Designing a minibinder against a group II intron maturase domain

The surface this binder covers is built from helices and their neighboring loops. It is rich in positively charged arginines, with tryptophans and other nonpolar side chains set among them. It belongs to a group II intron maturase-specific domain-containing protein from Paenibacillus, and the sequence used here may be just one domain of that protein.

Target sequence: MSLPREKVKKQSKMNIYAYPKDKSIQSFMDTIRTRTHRRIPLTVFELIDSINPVIRGWGNYFRKAHVRKLFNRLQRWIIRRIWSHRFKRWRNTGWKKLPESILYSKYKLVNLLSLIPDLNLWTAPRG

Starting binder, a helical minibinder of 67 residues: QTLEEKVDELYDITFDAIFEFADKNGDEKGDELDEKMYEAFDKIMAILLGMTFEEYLEKLEKEDEEQ

Modelled complex:
């Protein structure tokens, strides 16, 4: 991965491919933070159902900008909040007990990275 | 403000700090910091609860089994 994927920016002038402003990122994080607080009385299924629309909506709006690094960081941050809620602590044993693959496959967590138009170049040629 | 409420605030501060660190220094270094912070917090928590780190880890494993 030696070059950033820059070619989308030019052709989307009318689509406004602007990178999310700090206020937008903070508003997104505030919404996720509120819905993933450690003591919210929801199951993991219910919690993920509550945040998936937010992740999908915000992610789809910005997915054409140069956001791969940002989306990866945000996705990791979201997963750690889910672990914090599930295990009622700031400890990270979630990667052993509730790995990311299970969050995506069983709990249907939306992956911000999967919304990016060029992601499939990485995932298609493995077989 | 209870100890648990203070810990919630520290957790949020730490997640945000790791996010900002990775933004400035790259995801690989962010992952390294993340791993170190998990261990550090577990050690701090053990001290606050008056137990050894090993006892704290065992406590967490028991709590995980109740699920």
């Amino acid at each position: 991965m030696s070059l950033p994927r820059e070619k989308v920016k030019k052709q989307s002038k009318m689509n406004i491919y602007a990178y999310p402003k700090d206020k937008s990122i903070q508003s997104f994080m505030d919404t996720i933070r509120t819905r993933t607080h450690r003591r919210i009385p929801l199951t993991v299924f219910e919690l993920i159902d509550s945040i998936n629309p937010v992740i999908r909506g915000w992610g789809n709006y910005f997915r054409k900008a140069h956001v791969r690094k940002l989306f990866n960081r945000l996705q990791r941050w979201i997963i750690r909040r889910i672990w914090s809620h599930r295990f009622k602590r700031w400890r990270n044993t979630g990667w052993k007990k509730l790995p990311e693959s299970i969050l995506y496959s069983k709990y249907k967590l939306v992956n911000l990275l999967s919304l990016i138009p060029d992601l499939n170049l990485w995932t298609a040629p493995r077989g | 403000q209870t100890l648990e409420e203070k810990v919630d605030e520290l957790y949020d501060i730490t997640f945000d700090a790791i996010f900002e660190f990775a933004d400035k220094n790259g995801d690989e270094k962010g992952d390294e910091l993340d791993e170190k912070m998990y261990e550090a917090f577990d050690k701090i928590m053990a001290i606050l609860l008056g137990m050894t780190f090993e006892e704290y880890l065992e406590k967490l494993e028991k709590e995980d089994e109740e699920q």

None of these binders has been made or assayed, so every structure and every effect on binding is a prediction. Each design mutates the best sequence so far, called the baseline, and is compared with it. The first baseline is the starting binder, which cannot be placed on the target with confidence.

The first design makes T2→S, in the loop that opens the binder, where the threonine has no reliable contacts. The mutation is predicted to be harmless but no help. Removing a methyl group leaves the placement just as uncertain, and the baseline stays.

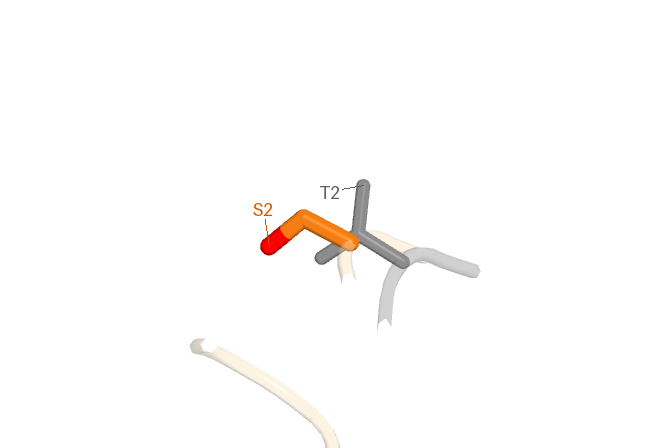
T2→S, with the old binder laid onto the new pose, the old side chain gray and the new one orange; target residues are blue in close-ups, but none is near enough to draw here. These views use one predicted model apiece and draw its polar contacts as dashes; the text goes by what most predictions agree on, which may be fewer bonds.

M45→F puts an aromatic ring into the binder's second helix, replacing a methionine whose partners are unknown. The computed effect is neutral. The binder still has no clear position, and M45 is kept.

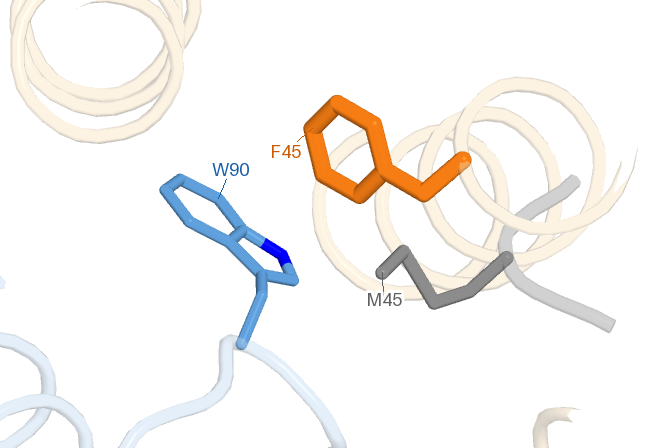
M45→F, shown with target W90.

In the first helix, D8→E lengthens an acidic side chain that has no assignable contacts. This is predicted to make no real difference. The charge is the same, the pose remains unresolved, and the mutation is dropped.

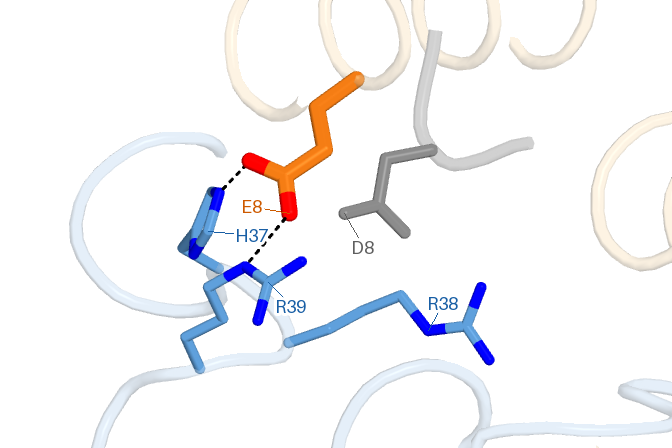
D8→E, shown with target H37, R38 and R39.

D12→Q removes a negative charge one turn further along, again with no dependable picture of what the aspartate touches. It is computed to be unfavorable. Losing an acid could be costly against such a positive target, but without a trustworthy pose that is only a guess.

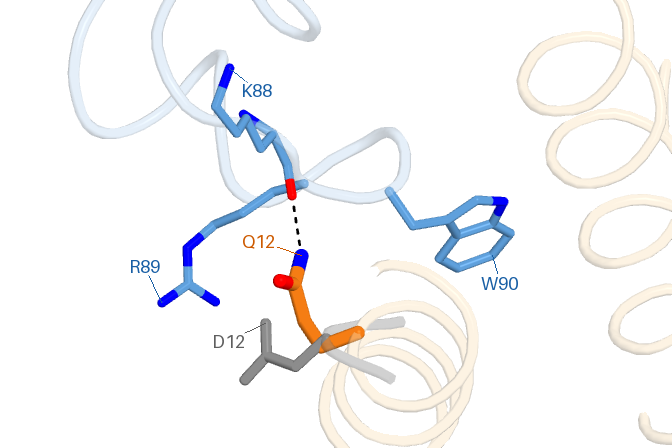
D12→Q, with the old binder laid onto the new pose, alongside target K88, R89 and W90.

F41→M swaps a ring in the second helix, its contacts undetermined, for a flexible nonpolar chain. The swap is predicted to be harmless, with no gain. No convincing pose emerges, so the starting sequence remains the baseline.

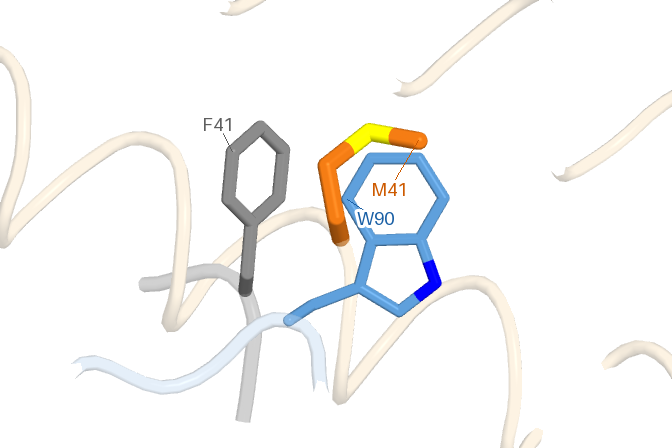
F41→M, shown with target W90.

The next design combines F15→L and D23→M in the first helix, where neither original residue has known partners. The pair is computed to be favorable and becomes the baseline. The binder now has a defined position: its L15 rests against target W77, while M23 lies against target K69, L70 and R73 and makes a backbone hydrogen bond to K69. Lysine and arginine have long hydrocarbon stems beneath their charged tips, which, along with the leucine, plausibly suit methionine. This design alone cannot divide the credit between the mutations.

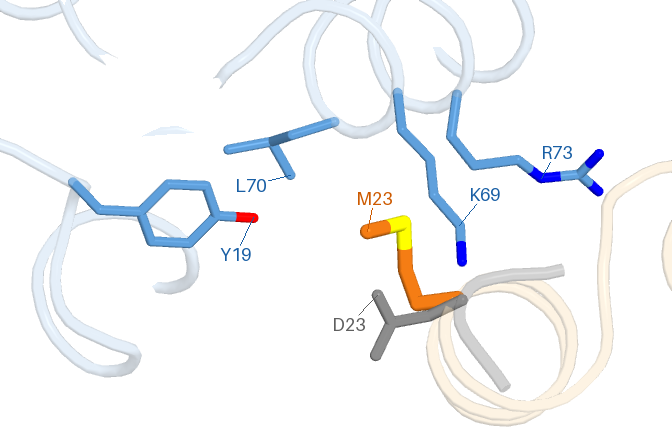
D23→M, shown with target Y19, K69, L70 and R73.

E4→H and D27→T also come together. In the baseline, E4 in the first helix only grazes target R39, while D27 in the second hydrogen-bonds to target N72 and forms a salt bridge, a pairing of opposite charges, with R73. The combination is predicted to be harmful. The binder's placement becomes uncertain again, and both mutations are discarded. Losing the D27 contacts is a reasonable explanation, though a role for position 4 cannot be excluded.

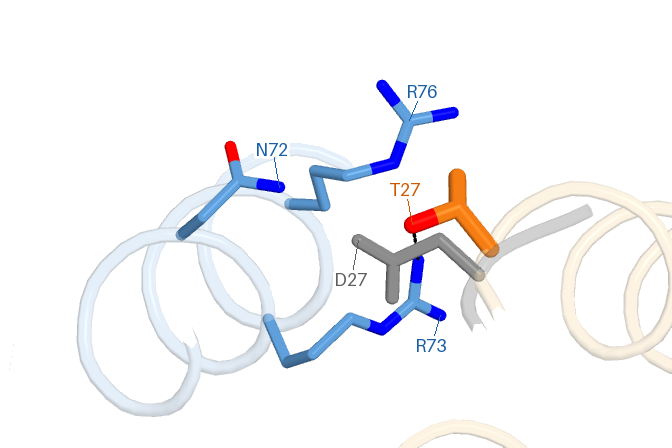
D27→T, shown with target N72, R73 and R76.

I13→R puts a positive charge on the first helix, in place of an isoleucine that makes no lasting contact with the target. It is predicted to be helpful and is carried forward. The arginine finds no consistent partner either, but the interface shifts. Binder D8 gains a hydrogen bond to target W90, binder Y11 gains one to the W90 backbone, and binder F19 meets target I25. Meanwhile, binder D27 and Y38 lose a hydrogen bond to target N72 and packing against R80, respectively. The benefit seems indirect, and the contacts do not reveal its cause.

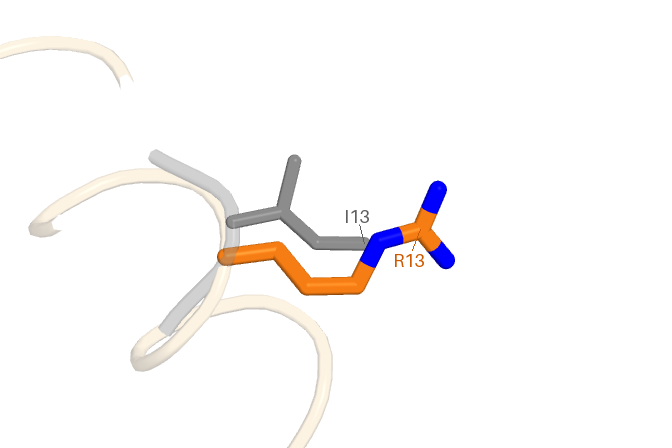
I13→R, with no target residue close enough to draw.

L15→F restores the original phenylalanine where the binder's leucine leans on target W77. The computed result is about even, so L15 stays. The ring makes no persistent contact. Binder Q67 picks up target F87, while binder V7 and Y11 lose contacts with target W90, and F19 leaves target I25. This suggests that D23→M supplies more of the earlier pair's benefit, although the comparison now includes R13.

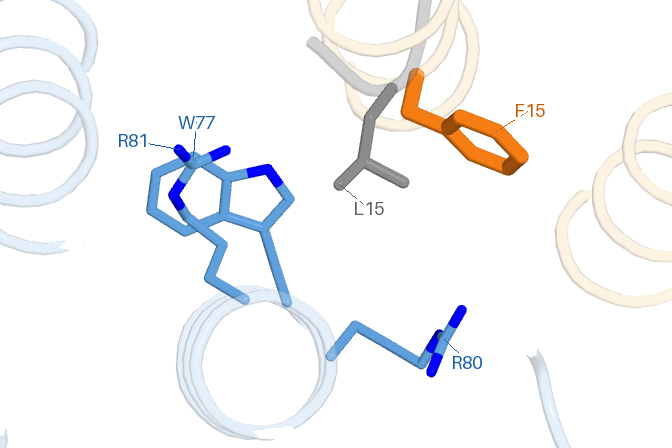
L15→F, shown with target W77, R80 and R81.

E20→W replaces a first-helix glutamate that just brushes target Q26. This mutation is computed to be favorable and joins the baseline. The tryptophan lies against target D22, I25 and Q26, and hydrogen-bonds to Q26. Its broad ring probably covers surface the glutamate leaves open, and removing a negative charge near D22 may also help. Elsewhere, binder E4 settles against target R39, and binder R13 pairs with target D30 while coming close to the like-charged R33.

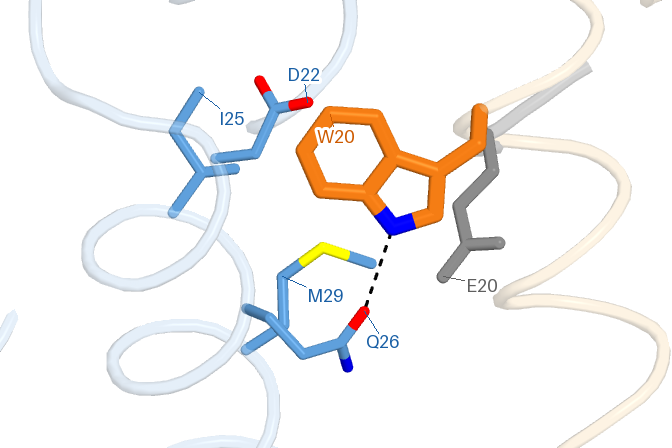
E20→W, shown with target D22, I25, Q26 and M29.

In the second helix, Y38→D replaces a tyrosine that hydrogen-bonds to target R80 and rests against R80 and R91. The change is predicted to be helpful by a large margin, and it sets a new baseline. The aspartate forms a salt bridge with R80, touches target R91 and N92, and hydrogen-bonds to the N92 backbone. A compact acid likely suits this arginine-lined spot better than a neutral ring. Binder E4 also gains contact with target W90, and binder Y11 meets target R38 and moves its hydrogen bond from the backbone of W90 to that of R91. Binder R13 loses both its salt bridge and its close approach to a like charge.

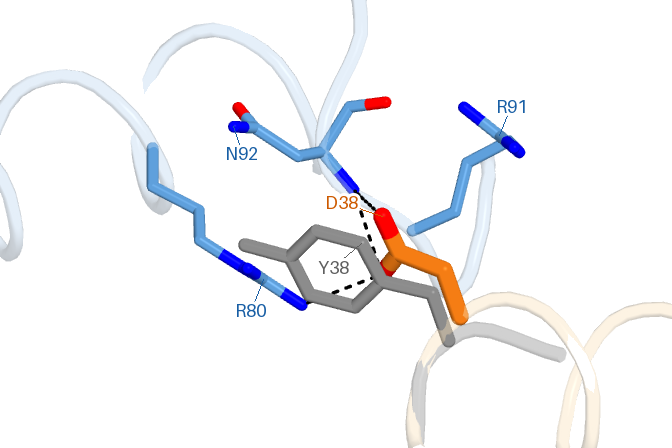
Y38→D, shown with target R80, R91 and N92.

One turn away, D34→Q alters a binder aspartate that forms salt bridges with target R73 and R80. The design is computed to be unfavorable and is set aside. The glutamine only skims R80, probably because a neutral amide cannot replace the attraction of an acid between arginines. The first helix rearranges as well: binder E9 and D12 gain salt bridges to target R39 and R33, but E4 and V7 come off target W90.

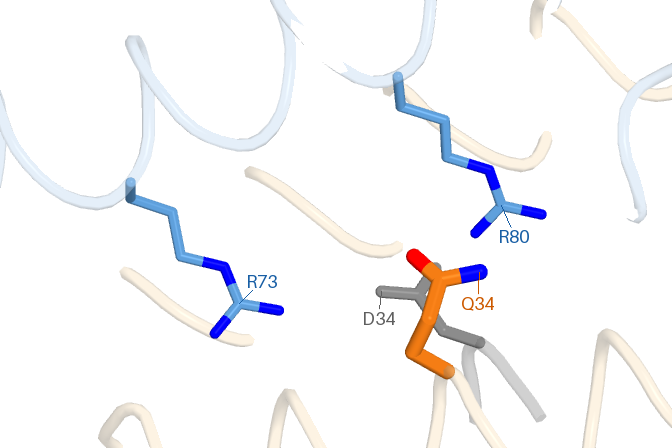
D34→Q, shown with target R73 and R80.

E61→D shortens an acid in the binder's third helix that has no regular partner on the target. The mutation is predicted to be harmless, though it offers no advantage and is not kept. The aspartate has no regular partner either, which fits a position outside the interface.

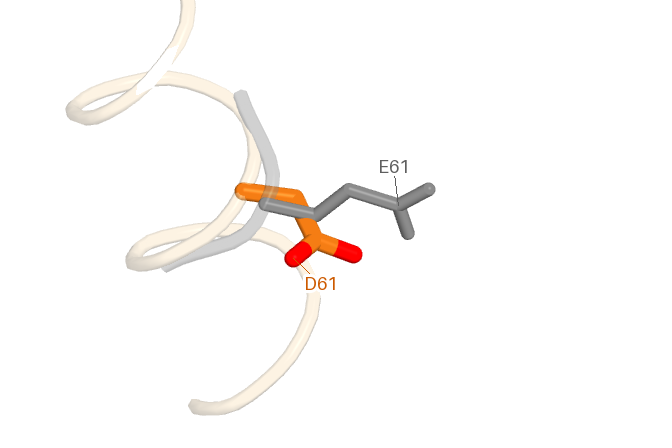
E61→D, with no target residue close enough to draw.

L15→F returns on the current baseline, where the binder's leucine now sits against target R80. Here it is predicted to be harmful, and L15 remains. The phenylalanine reaches both W77 and R80, and the binder's far end gains hydrogen bonds to target R86 and K97. However, binder E4 loses target W90, and binder Y11 loses its packing against target R38 and its bond to the R91 backbone. The larger ring may disturb an arrangement that arrives with D38, which would explain why the same mutation is neutral on the earlier baseline.

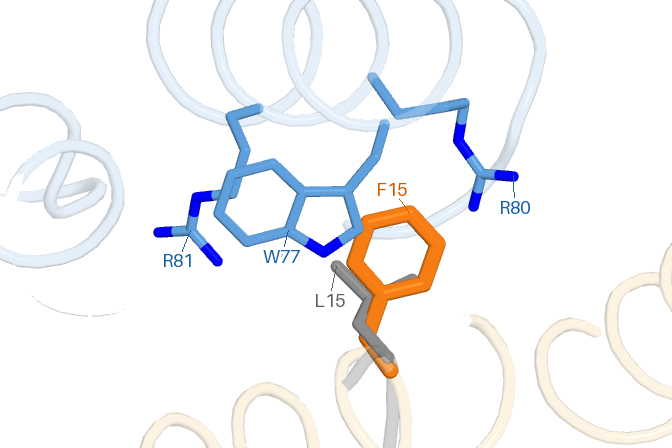
L15→F, drawn alongside target W77, R80 and R81.

D8→N changes a binder aspartate that hydrogen-bonds to target H37 and W90, lies against W90, and forms a salt bridge with R38. The effect is computed to be roughly neutral, so D8 stays. Asparagine keeps the W90 hydrogen bond and touches both R38 and W90, although binder Y11 and D12 lose contacts with R38. The charge at this position appears dispensable, perhaps because a polar group of similar size can still engage the tryptophan.

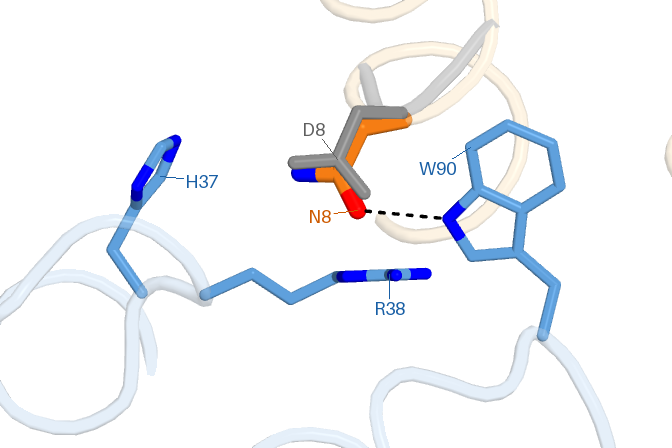
D8→N, shown with target H37, R38 and W90.

A22→M enlarges a first-helix alanine that sits against target R73. This is computed to be unfavorable, and the alanine is retained. Methionine still touches R73, but binder D31 and D34 both lose their salt bridges to it. The longer side chain may push the arginine away from those acids, a cost that new contacts elsewhere, such as binder W20 with target M29, apparently do not repay.

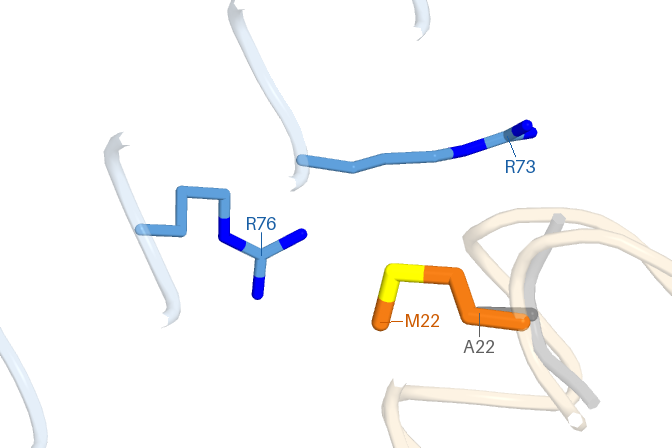
A22→M, shown with target R73 and R76.

D38→Q replaces the binder aspartate that pairs with target R80, touches R91 and N92, and hydrogen-bonds to the N92 backbone. The predicted effect is harmful. Glutamine touches the same residues and keeps the backbone bond, but it cannot form the salt bridge. Binder D12 and D34 also lose their salt bridges to target R38 and R73. Since both tyrosine and glutamine fare worse than aspartate, negative charge is the likely advantage here, possibly helped by a short side chain.

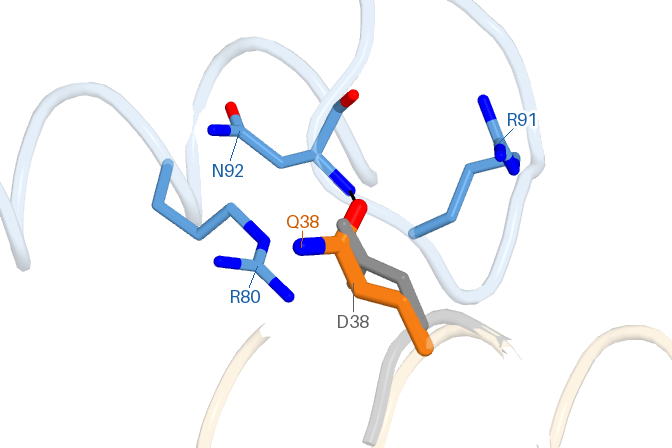
D38→Q, shown with target R80, R91 and N92.

The best design overall is the baseline established by Y38→D, which also carries I13→R, F15→L, E20→W and D23→M. It is computed to be far more favorable than the starting binder, and its interface is predicted with confidence.

Final sequence: QTLEEKVDELYDRTLDAIFWFAMKNGDEKGDELDEKMDEAFDKIMAILLGMTFEEYLEKLEKEDEEQ

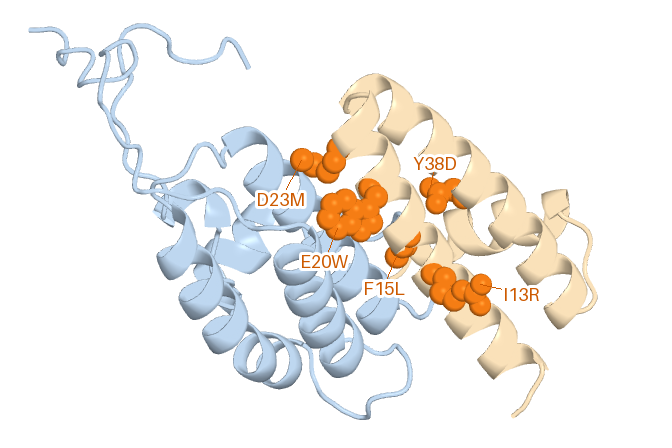
The whole final complex, with the target pale blue, the binder pale orange, and side chains that differ from the start as orange spheres.

The predictions favor a binder that meets this target's arginines with well-placed acids. On the second helix, binder D27, D31, D34 and D38 pair with the target's cluster of R73, R76 and R80, and single mutations support aspartate at positions 34 and 38. Binder D42 extends the row to target R91, E63 and D64 pair with target R89, and first-helix acids face target R33, R38, R39 and R81.

They also favor nonpolar side chains beside those charges: a tryptophan at binder position 20 over target I25 and Q26, and probably a methionine at 23 against target L70. In the final model, binder F19 sits among target I25, M29, L74 and W77, while binder V7, Y11, F41, M45 and L48 gather around target W90, though none of these is varied in a well-defined pose. Binder position 8 accepts a small polar residue with or without charge, and arginine is preferred to isoleucine at 13 for reasons that remain unclear. The changes the predictions argue against are neutralizing binder position 34 or 38, and adding bulk at 15 or 22, where leucine and alanine seem to leave room for neighboring contacts.